How does a small helical protein grip a surface where greasy side chains lie among positively charged arginines? That is the problem posed by this mostly helical site on a bacterial helix-turn-helix transcriptional regulator.

Target: MTTNKTVAKGIRDLEDLDAVFEALAHRSRRTILSILLIRGGAMTSRDIADRFSCAWATTSRHLGVLKNAGLVSVELDGREHIYRLNRDRLVTVAGGWIDRFRS

Starting minibinder, 77 residues: SEKDNKEVDKKLLEEILKRVEKSVLAIHAGDEKKSAKIYKKIRKKVEKAWKKGKVKTRKEVLDFVVQQLIEVFIENQ

Here is the predicted structure of the unmutated complex.
Amino acid sequence: MTTNKTVAKGIRDLEDLDAVFEALAHRSRRTILSILLIRGGAMTSRDIADRFSCAWATTSRHLGVLKNAGLVSVELDGREHIYRLNRDRLVTVAGGWIDRFRS
Amino acid sequence: SEKDNKEVDKKLLEEILKRVEKSVLAIHAGDEKKSAKIYKKIRKKVEKAWKKGKVKTRKEVLDFVVQQLIEVFIENQ
Repeated sequence: MTTNKTVAKGIRDLEDLDAVFEALAHRSRRTILSILLIRGGAMTSRDIADRFSCAWATTSRHLGVLKNAGLVSVELDGREHIYRLNRDRLVTVAGGWIDRFRS
Repeated sequence: SEKDNKEVDKKLLEEILKRVEKSVLAIHAGDEKKSAKIYKKIRKKVEKAWKKGKVKTRKEVLDFVVQQLIEVFIENQ
């Protein structure tokens, strides 16, 4: 019985793990995630732009990194984009790896 | 919504502040000294605003907290 599918899944999980931890390895991105969490998991693009206006270029870049790691998704709701925290992915990918070290 | 309009009593304020403390610690990668200094500043501002009646509902307190965290974000740039 080959474990080829198990190995391929393991490689994808490792790549997901790397992307998630790389995204978390920046204080500004952890701050953005914390703000989203406190706001109930979502913010409109307008709300973000208004609140981060003096650092918008940096904020936009960090949101891109978070989106590419799958930690934030963007949905169109009418005329506004909604940035949403993907809490399940964070818990499953990073939390699942960390949980292997619990006694 | 309904939770957003709930007035914050001291018990709920402490629950919110505990979440803020955990967030500040996570933002600063577990640096306890830096986190404690920043959290103490935020806590003082939130408690003062709450005691003065400037923030009363859950939404108002959370929005004020968000503003404090945005200031932390700006400082980290």

The binder meets the site mainly through helices 1 and 3. Each variant is built on the current lead, initially the starting design. All structures and all effects of mutations are computed rather than measured.

## Variant 1

Say we engineer L69→Y into the binder. Gain, loss, or no real change in predicted binding?

Result: Loss. L69 on helix 3 rests against target I35, and with tyrosine the binder cannot be placed reliably. The larger, hydroxyl-bearing ring may fit this aliphatic contact poorly.

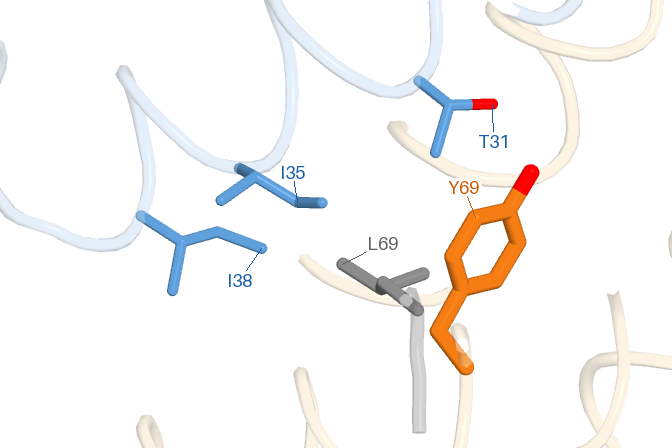
L69→Y overlaid on the earlier pose near target T31, I35 and I38, with the old side chain gray, the new orange and target residues blue. Each close-up shows one of several predicted models, with close polar atoms joined by dashes; a bond that most other predictions lack is treated as absent in the text.

## Variant 2

Is V65→F predicted to make this a better binder?

Result: No, a worse one is predicted. V65 on helix 3 only grazes target I38, whereas phenylalanine presses against it. Binder V20 also reaches that residue, and binder Q67 hydrogen-bonds to target R51. These added contacts do not explain the loss.

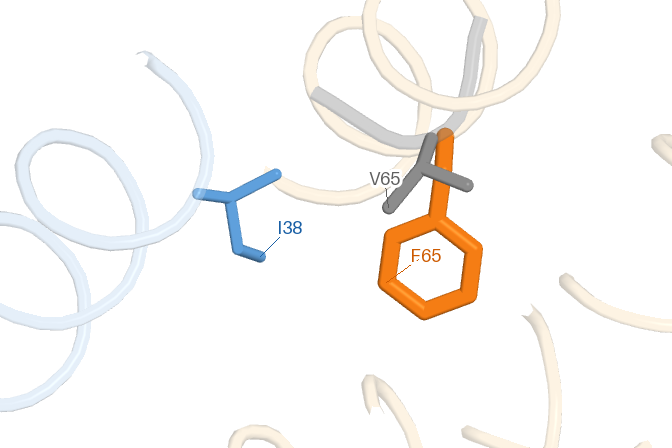
V65→F beside target I38.

## Variant 3

What is I27→M likely to do to binding?

Result: Likely nothing, by prediction, so I27 stays. On helix 1, methionine keeps the backbone hydrogen bond to target R30 and the packing with T31 and S34, but gives up packing with target R27 and R30. Another nonpolar side chain apparently preserves enough.

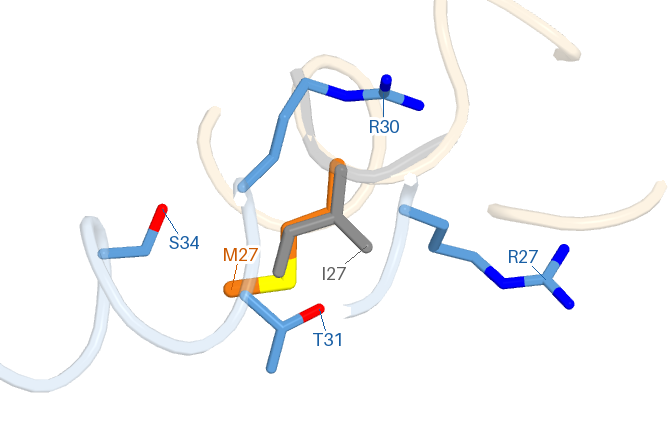
I27→M among target R27, R30, T31 and S34.

## Variant 4

Is K34→A tolerated without loss of predicted affinity?

Result: Yes, with predicted affinity about unchanged. Alanine removes a positive charge on helix 2 near target R27 and makes no stable contact itself. The repulsion seems to cost little, and K34 stays.

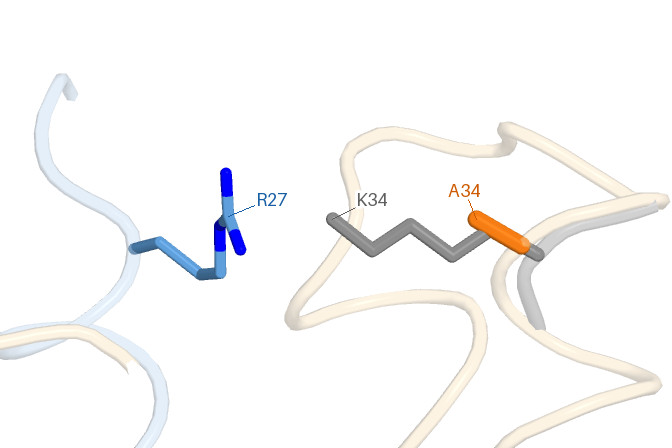
K34→A near target R27.

## Variant 5

What do R19→L, S23→Q and F73→K do to the interaction with the target?

Result: They greatly loosen the modelled interaction, leaving no dependable pose. On helix 1, R19 brushes target I38, and S23 brushes target S34 and I38. F73 on helix 3 nestles among target S28, T31, I32, F52, T59 and H62. Burying a charge there is plausibly costly, though no mutation is isolated.

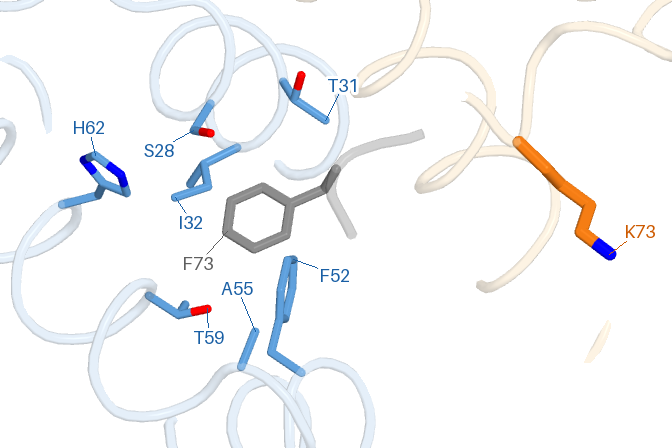
F73→K overlaid on the earlier pose, with target residues including T31, I32, F52 and H62.

## Variant 6

Is the S23→L, Y39→F, L62→I variant expected to bind less well than the current lead?

Result: No, better binding is predicted, and it becomes the current lead. L23 settles against target S34 and I38, which serine hardly reaches. Position 39 on helix 2 still lacks stable contact, position 62 on helix 3 still meets target I38, and binder E75 gains target C54. Leucine's added nonpolar surface is a plausible cause, but the mutations share the credit.

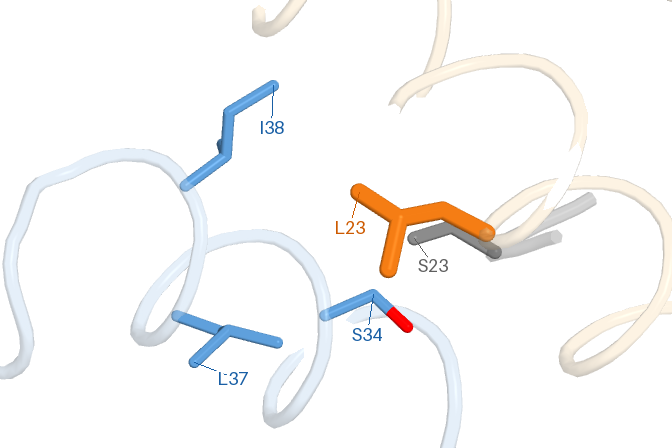
S23→L beside target S34, L37 and I38.

## Variant 7

Say we engineer I38→D into the binder. Gain, loss, or no real change in predicted binding?

Result: Gain, and the current lead now carries D38. The binder's own position 38, on helix 2, has no persistent target contact before or after, so contacts offer no explanation. Added negative charge might complement the arginine-rich site from a distance.

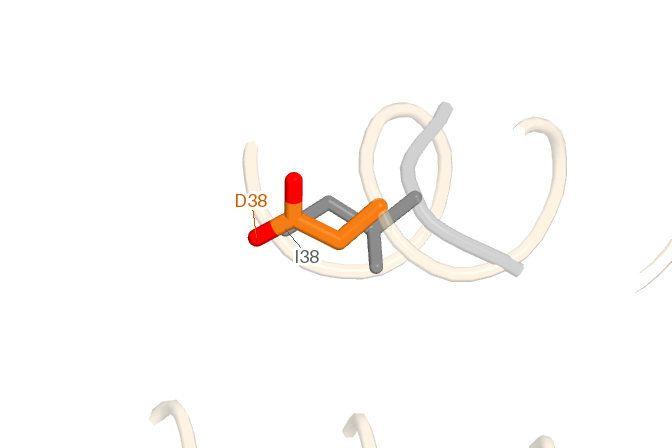
Binder I38→D, with no target residue close enough to draw.

## Variant 8

Is E75→L predicted to make this a better binder?

Result: No, it is predicted to be no different, and E75 stays. Either side chain on helix 3 lies against target C54, suggesting that this contact does not require a charge.

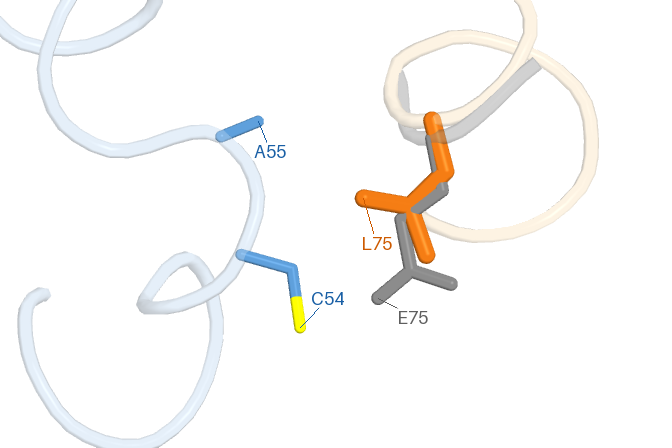
E75→L beside target C54 and A55.

## Variant 9

What are D63→E, I70→V and E75→D likely to do to binding?

Result: They are expected to diminish it. All lie on helix 3. E63 preserves the salt bridges to target R39 and R51. V70 keeps target F52 but loses I35 and R51, while D75 merely skims target C54 and A55. Shorter side chains may thin the packing, but their separate effects are unknown.

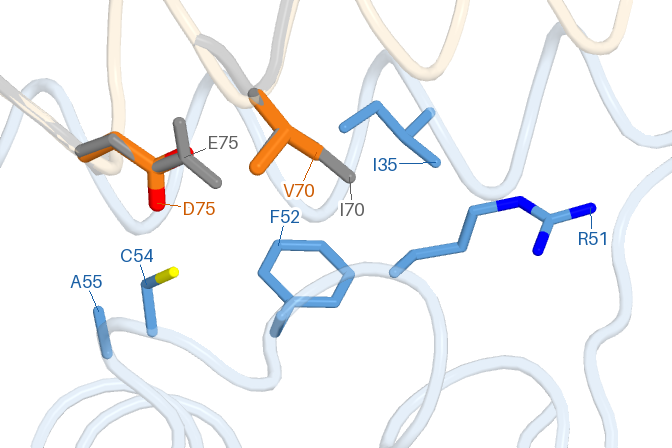
I70→V and E75→D with target I35, R51, F52, C54 and A55.

## Variant 10

Are I27→L, I74→M and Q77→N tolerated without loss of predicted affinity?

Result: No, much predicted affinity is lost. L27 meets target R30 and T31 but leaves R27 and S34, and binder positions 26 and 27 lose their backbone hydrogen bonds to target R30. M74 on helix 3 adds target I32, terminal N77 gains a backbone hydrogen bond to target T58, and E75 leaves target C54. The new contacts apparently cannot offset the lost ones.

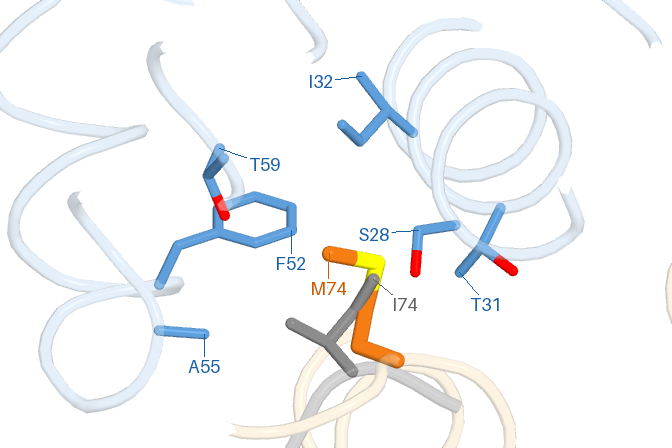
I74→M among target S28, T31, I32, F52, A55 and T59.

## Variant 11

What do I27→E, L69→F and F73→Y do to the interaction?

Result: They sharply loosen the predicted interaction. E27 hydrogen-bonds to target T31 but loses R27 and S34, and the backbone bonds to target R30 disappear. F69 and Y73 retain target I35 and T31 respectively, while binder I70 loses target I35. Charge at 27 or bulkier rings could unseat the helices.

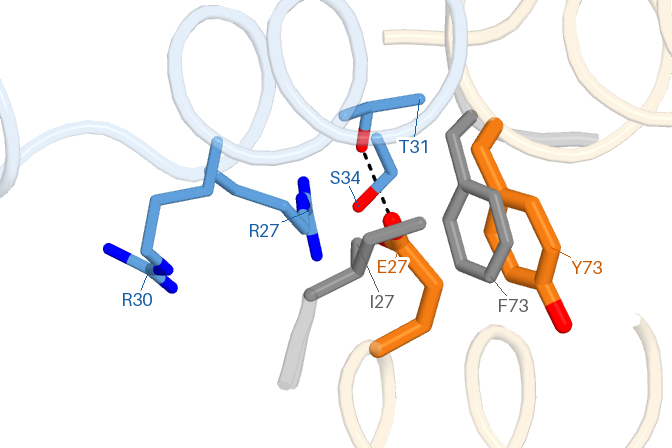
I27→E and F73→Y with target R27, R30, T31 and S34.

## Variant 12

Is the R19→H variant expected to bind less well than the current lead?

Result: Yes, far weaker binding is predicted. In the current lead, R19 hydrogen-bonds to the backbone of target L37 and lies along target I38. Histidine yields no trustworthy pose, perhaps because it is too short to do both jobs.

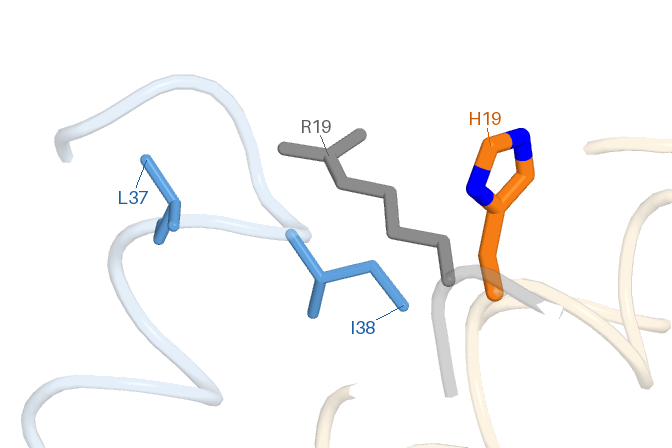
R19→H near target L37 and I38.

## Variant 13

Say we engineer A29→K into the binder. Gain, loss, or no real change in predicted binding?

Result: A large loss. A29, in the loop after helix 1, lightly touches target R30, and with lysine the binder's placement is uncertain. A long, positive side chain may crowd or repel that arginine.

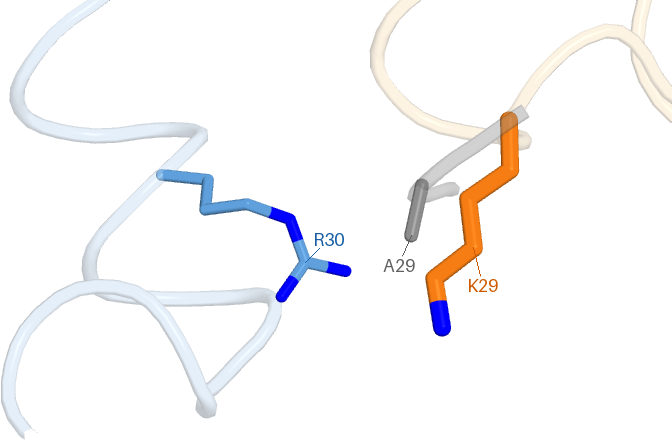
A29→K near target R30.

## Variant 14

Are L23→F, I27→A and L69→A predicted to make this a better binder?

Result: No, a much worse one is predicted, with no reliable pose. The alanines remove side chains that cover target R27, T31, S34 and I35, while phenylalanine may overfill leucine's place against target S34 and I38. Any of these could contribute.

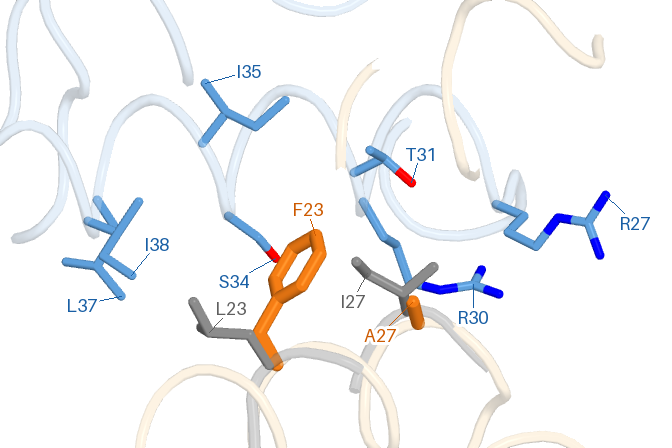
L23→F and I27→A overlaid on the earlier pose, with target residues including R27, T31, S34 and I38.

## Variant 15

What are H28→I, I70→Q and F73→N likely to do to binding?

Result: They are expected to diminish it severely, and no convincing complex emerges. H28 on helix 1 only grazes target R27 and R30. I70 covers target I35, R51 and F52, and F73 covers target T31, so polar amides probably make poor substitutes for this packing. The mutations are not separated, however.

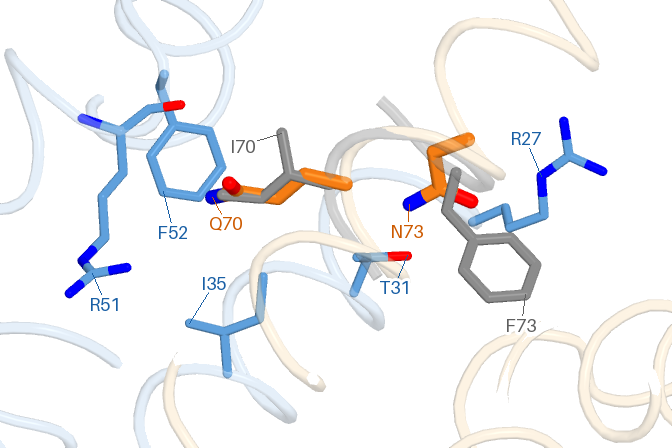
I70→Q and F73→N overlaid on the earlier pose near target R27, T31, I35, R51 and F52.

## Variant 16

Is R19→V tolerated without loss of predicted affinity?

Result: No, computed affinity falls steeply. Valine keeps neither the hydrogen bond to target L37 nor the contact with target I38. Despite some new contacts elsewhere, binder I70 loses target I35, and binder I74 loses target S28 and T31. As with histidine, arginine's reach and hydrogen-bonding tip seem to be missed.

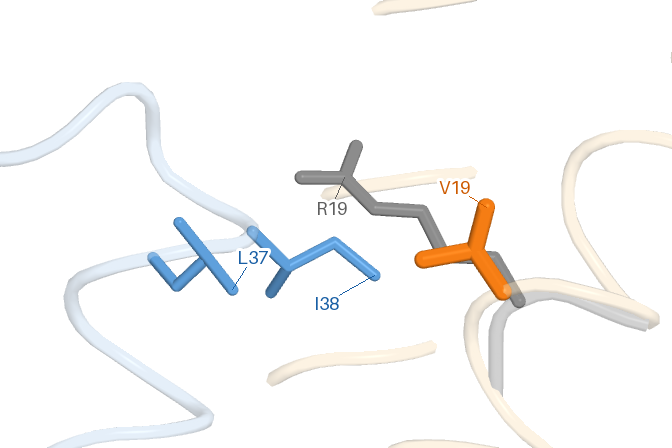
R19→V near target L37 and I38.

## Variant 17

What do N5→D, A29→G and I62→L do to the interaction?

Result: They loosen the modelled interaction. Loop position 5 still has no stable contact, 29 still brushes target R30, and 62 still meets target I38, so the contacts leave this unexplained. Glycine's flexibility or leucine's different branching might matter.

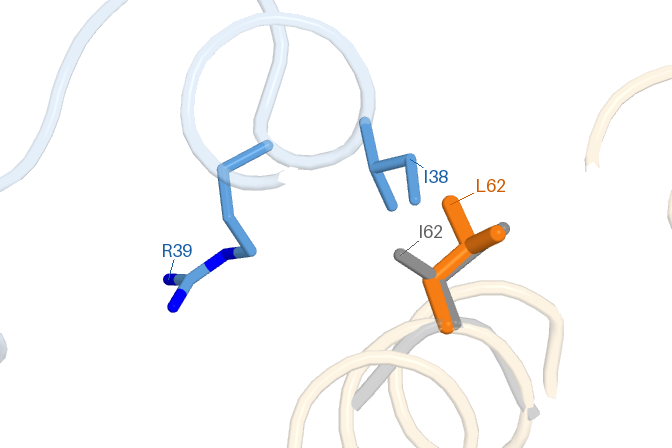
I62→L beside target I38 and R39.

## Variant 18

Is the R19→L, T57→V, F73→K variant expected to bind less well than the current lead?

Result: Yes, much weaker binding is predicted, with no settled pose. Loop residue T57 has no lasting target contact. Leucine cannot supply R19's side-chain hydrogen bond to target L37, and lysine replaces a ring resting on target T31. That pair also appears in variant 5, which casts suspicion on it without dividing the blame.

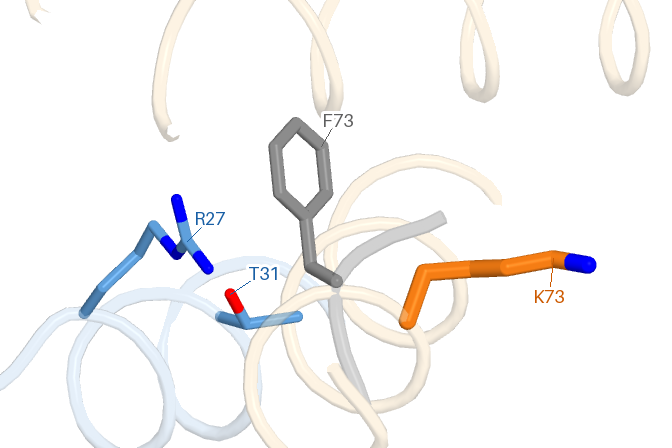
F73→K overlaid on the earlier pose near target R27 and T31.

## What the target wants

The best design is variant 7, carrying S23→L, I38→D, Y39→F and L62→I. It is predicted to bind far better than the start, with a confidently modelled interface.

Final sequence: SEKDNKEVDKKLLEEILKRVEKLVLAIHAGDEKKSAKDFKKIRKKVEKAWKKGKVKTRKEVIDFVVQQLIEVFIENQ

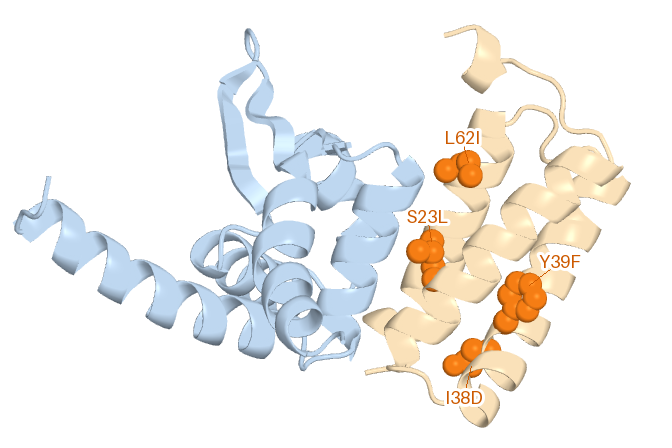
The final complex, with the target pale blue, the binder pale orange and side chains that differ from the start as orange spheres.

The predictions favor a closely fitted nonpolar face with polar anchors. On binder helix 1, that means arginine at 19 reaching the backbone of target L37, leucine at 23 against target S34 and I38, and isoleucine at 27 (methionine is comparable in the starting design), with backbone hydrogen bonds from 26 and 27 to target R30.

On helix 3, they favor aliphatic side chains at 62, 66, 69 and 70 over target I35, I38 and F52, hydrophobic F73 and I74 around target T31, and an acid at 63 paired with target R39 and R51. Aspartate at binder position 38 helps without direct contact, while binder positions 34 and 75 show some latitude.

They disfavor histidine or valine at 19, lysine at 29, phenylalanine at 65 and tyrosine at 69. Polar replacements at 70 and 73 also look best avoided, though that evidence comes only from combined mutations.